Q: Which surface of the target does this nanobody cover? The target is an NlpC/P60 domain-containing protein from the Terrabacteria group, possibly just one domain of it.

Target sequence: MFKMHKCIERNVMNKKIELLLNDIGRPYEMFNQDGTYQGCFYPVQFLYPHKPRYKLRSKNDDKNYLYGLSKIKKHCIEIPPAELQAGDIIATRFRDELHVAIYYQYGKIIHVFKEHTLQIGRLKMFKEYKCYRVI

Starting nanobody: EVQLQASGGGLVQPGGSLRLSCAASGITLSKYDMSWYRQAPGKQREVVATIFEDDDPAYQDSVEGRFTISRDMAKNTVYLQMNSLKPEDTAVYFCNADDDSSGTDRYWGQGTQVTVSS

Backbone model:
């Protein structure tokens, strides 16, 4: 029962990621249709639609970075990079702003940022990052 | 006139605790994001903790789990409870009030020195 339940959850996550991969090429959008912030959080919001959404709270990049990490930490545990699984969240500071990506496999991530489309990238493009698992 | 009066600094040993207070006058705290910043000698002033207008806090990684920001609307005061202090926490601490949504109001208090040393 317990191990069967975890296998079912893993299969559901894998299916959600396959659906997300169908959106490769989708352009960056700052806001969702309901007016809430989207930005680089699109793949996170896709996989975890029931979790609270990140908000831009300040014109100060440092305060927004703190705010964003605080929101991620509220609903996640931090994990070692060696324990990354598909669907885990990568958080980093990119061009002074909070940037998030979804871990896929084999050092690959799914992410989007300004002037780009939803795409597969490489985790090693970031010098420093933290890894989180949604709970 | 807006005033932010920071107090509660001092000298403590590693592992000790301090509670900073920032008493505000001339503003209503509920309309501002309240922050604690710190500045060590030779370094840039950095944000340590923010409590947003909806009472949602956020922390710098180096202090998460050790520091707690809070506010008391009745006393119009913001607090920073600092536990498990380390030598690297040594700095002058500043209280800040921002209405970042409009971008028009930004206020700073006087600093209070925190020194963590054996």
């Amino acid at each position: 029962m317990f191990k069967m339940h975890k296998c079912i959850e893993r299969n559901v996550m894998n299916k959600k990621i396959e659906l997300l991969l169908n959106d490769i090429g989708r352009p960056y959008e700052m806001f969702n249709q309901d007016g809430t912030y989207q930005g680089c959080f699109y793949p996170v919001q896709f996989l975890y639609p029931h979790k609270p959404r990140y908000k831009l709270r300040s014109k100060n990049d440092d305060k927004n970075y703190l705010y964003g990490l605080s929101k991620i930490k509220k609903h996640c545990i931090e994990i070692p990079p060696a324990e990354l699984q598909a669907g885990d969240i990568i958080a980093t500071r990119f061009r002074d702003e909070l940037h998030v990506a979804i871990y896929y496999q084999y050092g690959k991530i799914i992410h989007v940022f300004k002037e780009h489309t939803l795409q597969i990238g490489r985790l090693k493009m970031f010098k420093e990052y933290k890894c989180y698992r949604v709970i | 006139e807006v005033q932010l009066q920071a107090s509660g600094g001092g000298l403590v040993q590693p592992g000790g605790s301090l509670r900073l207070s920032c008493a505000a006058s001339g503003i209503t705290l509920s309309k501002y994001d309240m922050s604690w910043y710190r500045q060590a000698p030779g370094k840039q002033r950095e944000v340590v903790a923010t409590i947003f207008e909806d009472d949602d806090p956020a922390y710098q990684d180096s202090v998460e789990g050790r520091f707690t920001i809070s506010r008391d609307m009745a006393k119009n005061t913001v607090y920073l409870q600092m536990n498990s202090l380390k030598p690297e926490d040594t700095a002058v601490y500043f209280c800040n009030a921002d209405d970042d949504s409009s971008g028009t109001d930004r206020y700073w208090g006087q600093g209070t020195q925190v020194t963590v040393s054996s």

A: It covers a loop and the helix that follows, roughly target Arg57 to Lys74, and also reaches Lys130. This surface is rich in positive charge, with Leu66 and Tyr67 forming a hydrophobic patch. Numbering is sequential along each chain and follows no antibody scheme. The structures and binding outcomes are all computed, with no measurements behind them.

Q: The first mutant combines T50I and D54N in CDR2 with D100K in CDR3. How does it fare?

A: It is predicted to bind better and becomes the reference, the design on which later edits are built and judged. Binder Thr50 only grazes target Lys63, whereas Ile50 rests against both Lys63 and Leu66. Binder position 54 has no stable contact either way, and position 100 stays at the fringe of target Arg57. Binder Tyr37 also gains a hydrogen bond to target Asn60. Added nonpolar packing is a plausible cause, but no single edit can take the credit.

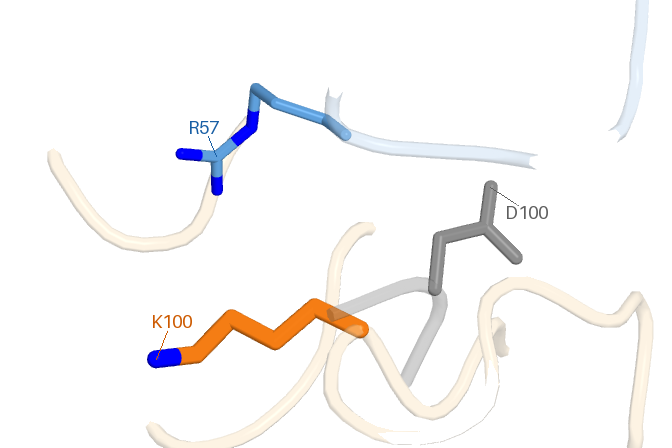
D100K near target Arg57, with the old binder laid onto the new pose, the old side chain gray, the new one orange and the target residue blue. These views use one predicted model apiece and draw its polar contacts as dashes; the text counts only contacts that most of the models share.

Q: What about I50P?

A: Predicted binding is about the same, so Ile50 stays. Proline gives up the packing against target Lys63 and only brushes Leu66, while binder Glu53 gains packing and a salt bridge with target Arg57. The gain may offset the loss.

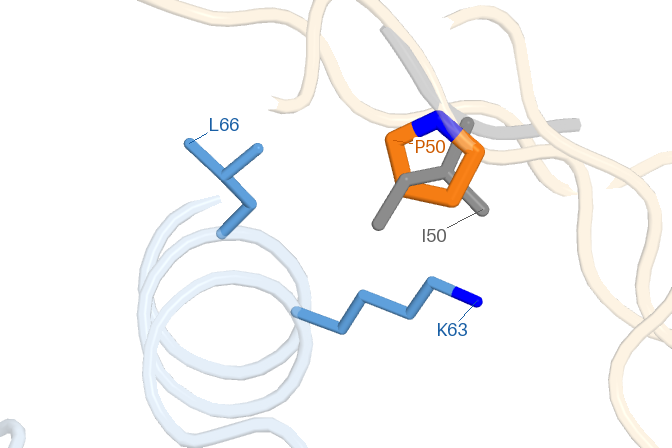
I50P beside target Lys63 and Leu66.

Q: What does D56S do in CDR2?

A: It is expected to leave affinity essentially unchanged and is not kept. Binder Asp56 forms salt bridges with target Lys71 and Lys74, and the short, neutral serine finds no lasting partner. Those bridges seem to add little net benefit, perhaps because water competes for the charges.

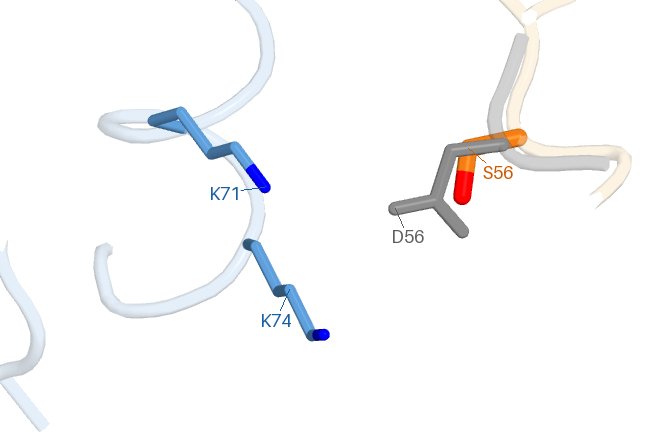
D56S with target Lys71 and Lys74.

Q: And Y59I, also in CDR2?

A: This mutant matches the reference in silico, and Tyr59 remains. Either side chain only skims target Leu66, so there is little packing to change. The salt bridge from binder Glu53 to target Arg57 appears again, without evident benefit.

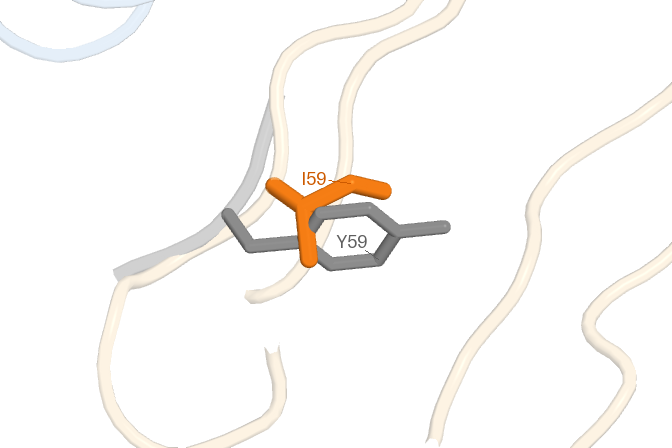
Y59I, with no target residue close enough to be drawn.

Q: Back at binder position 56, how does D56Q compare?

A: No clear change in binding is predicted, so Asp56 is retained. Glutamine replaces the salt bridges to target Lys71 and Lys74 with a hydrogen bond to Lys71. Like serine, it suggests that negative charge is optional here.

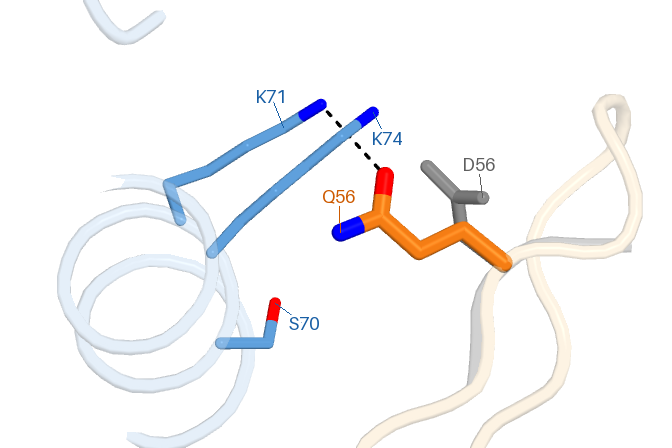
D56Q alongside target Ser70, Lys71 and Lys74.

Q: What happens with G103S in CDR3?

A: It is predicted to bind about equally well and is set aside. The backbone of binder Gly103 hydrogen-bonds to the backbone of target Lys59, while serine makes only glancing contact. That bond appears dispensable.

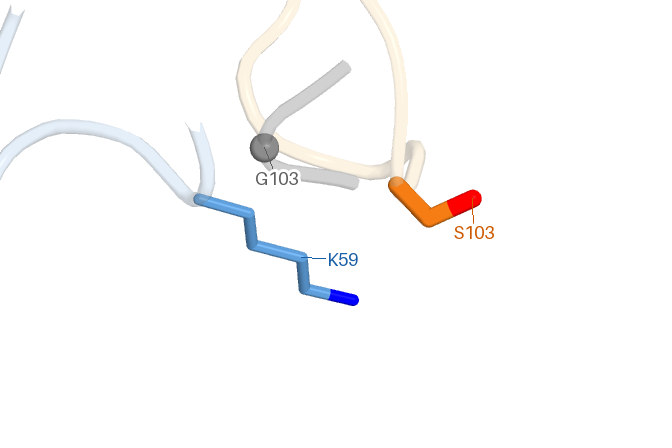
G103S near target Lys59, with the old binder laid onto the new pose.

Q: How about S35K in CDR1?

A: It is predicted to impair binding severely, so Ser35 stays. The small binder serine hydrogen-bonds to target Lys63. With lysine there, the nanobody cannot be placed reliably on the target, so no new contacts can be described. A long, positive side chain probably crowds and repels Lys63.

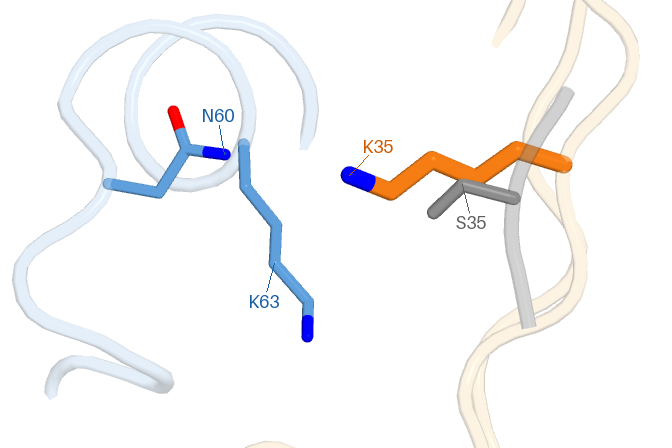
S35K with target Asn60 and Lys63.

Q: What comes of D98Y in CDR3?

A: Expected affinity holds about level, and the reference keeps Asp98. The salt bridge to target Lys63 gives way to tyrosine packing against target Arg57 and Ser58, and binder Gly103 loses its backbone bond to target Lys59. The ring's broad surface may compensate for the missing charge pair.

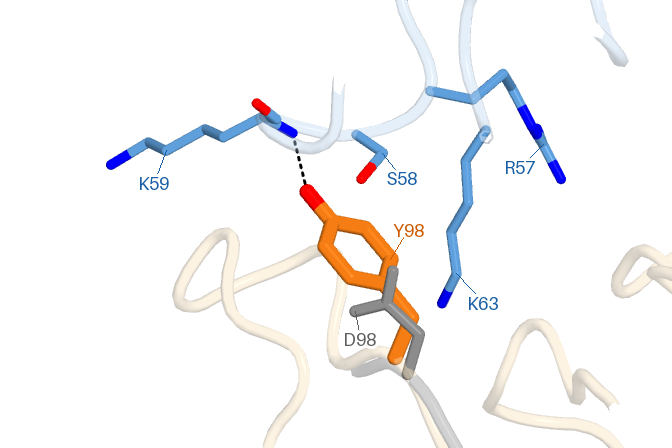
D98Y among target Arg57, Ser58, Lys59 and Lys63.

Q: And G103D?

A: It performs much like the reference in silico and is not carried forward. Aspartate loses glycine's backbone bond to target Lys59 and settles on no other partner. An acid near a basic surface does not necessarily form a salt bridge.

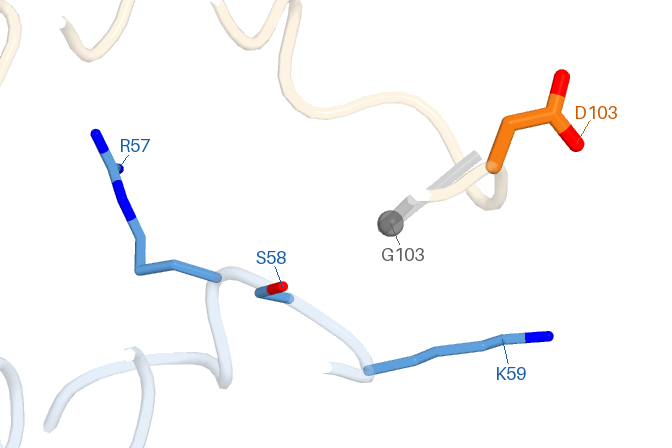
G103D with target Arg57, Ser58 and Lys59.

Q: What is the result of I50D?

A: This edit is predicted to weaken binding, and Ile50 remains. Aspartate forms a salt bridge with target Arg57 but abandons the packing against Lys63 and Leu66. Since proline loses much of that packing without penalty, the likelier problem is the cost of stripping water from a charge beside a hydrophobic patch.

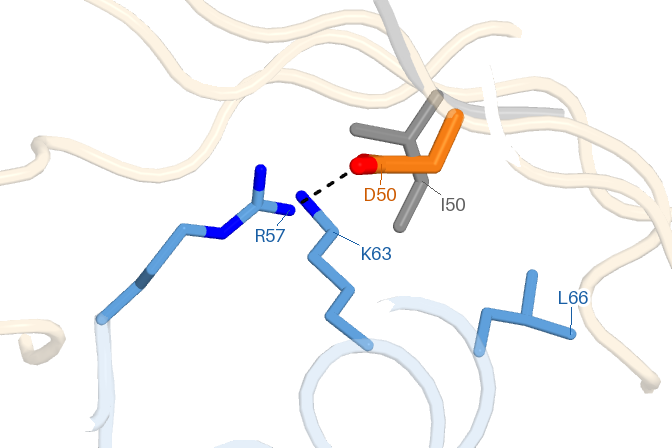
I50D with target Arg57, Lys63 and Leu66.

Q: How does D33N in CDR1 turn out?

A: It is expected to enhance affinity, and this mutant becomes the reference. Binder Asp33 forms a salt bridge with target Arg57, whereas Asn33 hydrogen-bonds to that residue's backbone, and binder Glu53 takes up the charge pairing. The arginine is now held by both backbone and side chain, which may explain the gain.

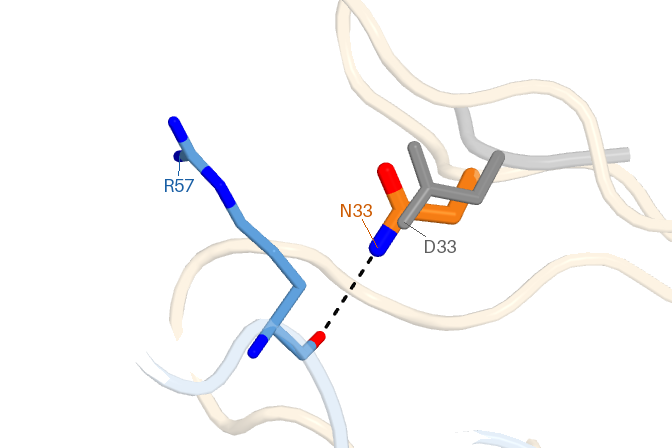
D33N beside target Arg57.

Q: From there, what does N33E do?

A: The mutant underperforms in silico, so Asn33 is kept. Glutamate trades the backbone hydrogen bond for salt bridges with target Arg57 and Lys63. Elsewhere, binder Asp56 and Asp61 lose their bridges to target Lys71 and Lys73 respectively, and binder Gly103 loses its backbone bond. The longer acid may shift the nanobody's seating, and both acids fare worse here than the neutral amide.

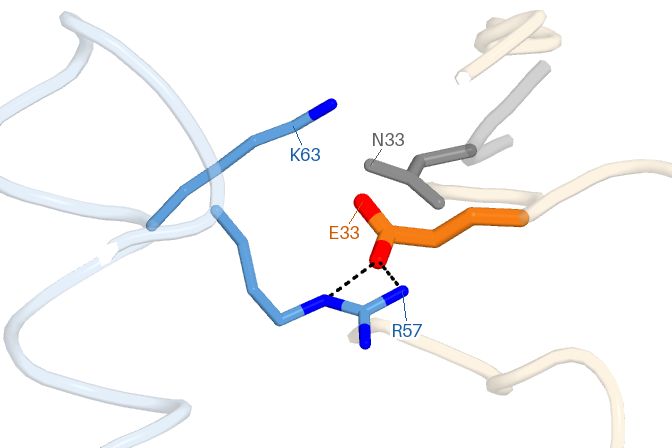
N33E with target Arg57 and Lys63.

Q: What about P57T in the binder's CDR2?

A: It is predicted to strengthen binding and joins the reference. Proline and threonine both merely brush target Ser70, so direct contact does not explain it. Nearby, binder Asn54 now lies against target Arg57, and binder Asp56 gains packing and a hydrogen bond with target Tyr67. Removing proline's backbone constraint may let CDR2 settle more closely. That apparently outweighs the lost links from binder Tyr37, Asp56 and Gly103 to target Asn60, Lys74 and Lys59 respectively.

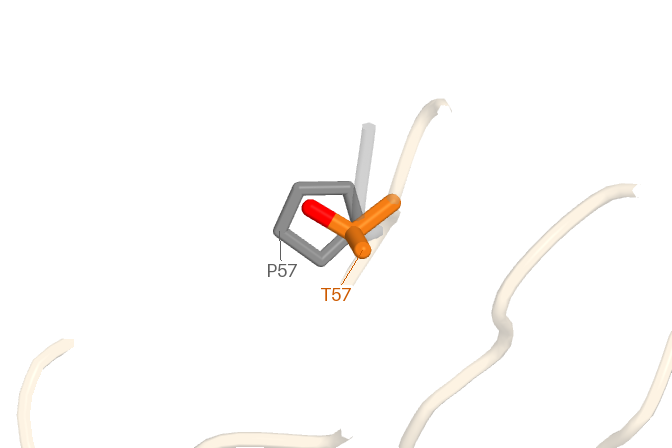
P57T, with no target residue near enough to be drawn.

Q: How does D98T fare?

A: It is expected to reduce affinity sharply, and Asp98 stays. In this reference, the aspartate hydrogen-bonds to target Ser58 and has both packing and a salt bridge with Lys63. Threonine offers only a hydrogen bond to Lys63. Binder Asn54 and Asp56 also lose their packing, though Gly103 regains its backbone bond. Threonine may supply neither aspartate's charge nor tyrosine's compensating bulk, although the tyrosine result comes from an earlier reference.

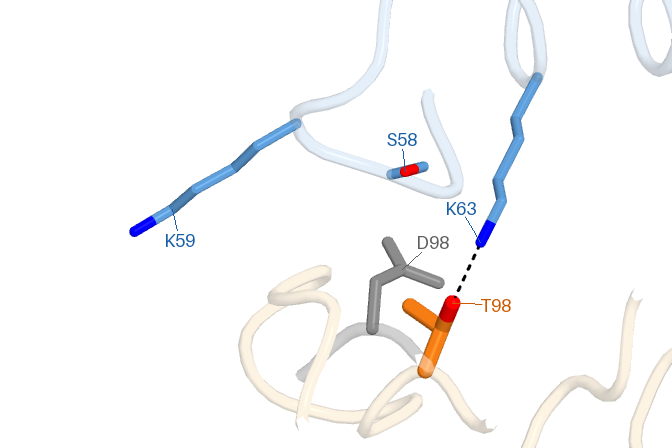
D98T with target Ser58, Lys59 and Lys63.

Q: And N54M in CDR2?

A: This mutant is predicted to bind worse and is dropped. Binder Asn54 sits against target Arg57, while methionine makes no persistent contact, and the return of hydrogen bonds from binder Tyr37 and Gly103 does not make up the difference. A compact polar amide may suit the arginine better than a flexible nonpolar chain.

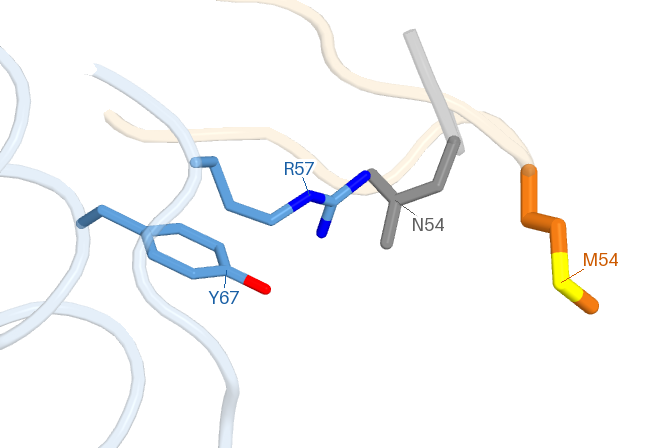
N54M with target Arg57 and Tyr67.

Q: What happens when Y59E in CDR2 is combined with S102G and R106L in CDR3?

A: Together they are predicted to weaken binding greatly, and none is kept. The contacts do not explain so large a drop. Binder positions 59 and 102 still only graze target Leu66 and Lys59 respectively, and Leu106 loses arginine's faint contact with target Asn60. Altered loop shape or flexibility is possible, but no one edit can be blamed.

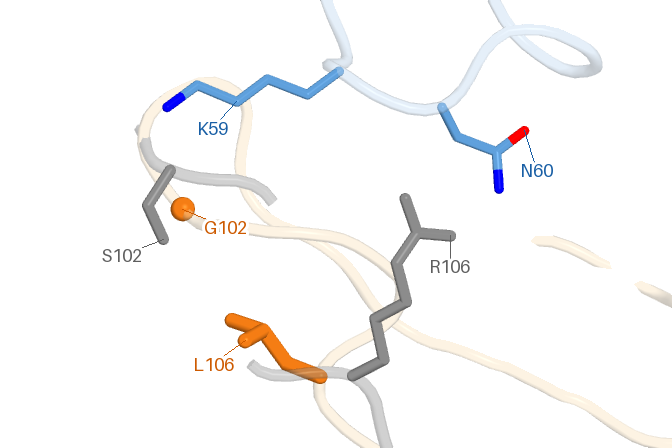
S102G and R106L with target Lys59 and Asn60.

Q: Which design comes out best overall?

A: The one carrying D33N, T50I, D54N, P57T and D100K. It is predicted to bind far better than the starting nanobody, and its interface is modelled with confidence.

Final sequence: EVQLQASGGGLVQPGGSLRLSCAASGITLSKYNMSWYRQAPGKQREVVAIIFENDDTAYQDSVEGRFTISRDMAKNTVYLQMNSLKPEDTAVYFCNADDKSSGTDRYWGQGTQVTVSS

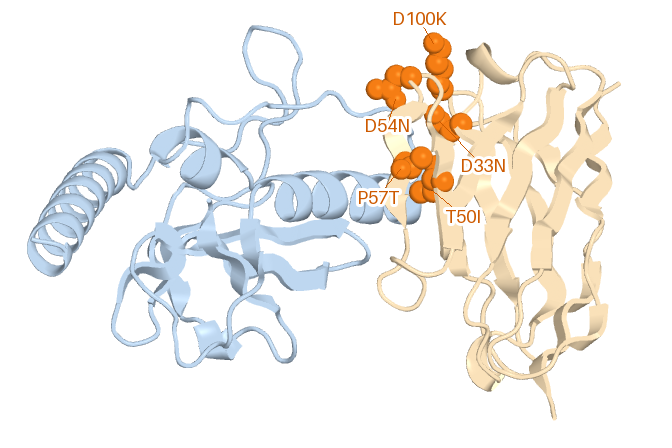
The whole final complex, with the target pale blue, the binder pale orange and the side chains that differ from the start as orange spheres.

Q: What does this target want from a binder?

A: The predictions favor a close fit around target Lys63 and Arg57. Around Lys63, that means a small hydrogen-bonding residue at binder position 35 and aspartate at 98, supported by Tyr37 and Asn96. Around Arg57, they favor neutral amides at binder positions 33 and 54, with Glu53 supplying the charge, and threonine over proline at binder position 57.

Target Leu66 and Tyr67 are covered by binder Val47, Ile50, Phe52 and Ala58, and a nonpolar side chain suits position 50. Binder Asp61 and Glu64 pair with target Lys73, and Asp61 also with Lys130, though no edit tests these pairs. Binder positions 56 and 103 tolerate the polar replacements tried.

The predictions argue against lysine at binder position 35, threonine at 98, methionine at 54, acids at 33 or 50, and the combination of Y59E, S102G and R106L. Positive as this surface is, an added salt bridge is not enough to improve predicted binding when it displaces good packing or a well-placed hydrogen bond.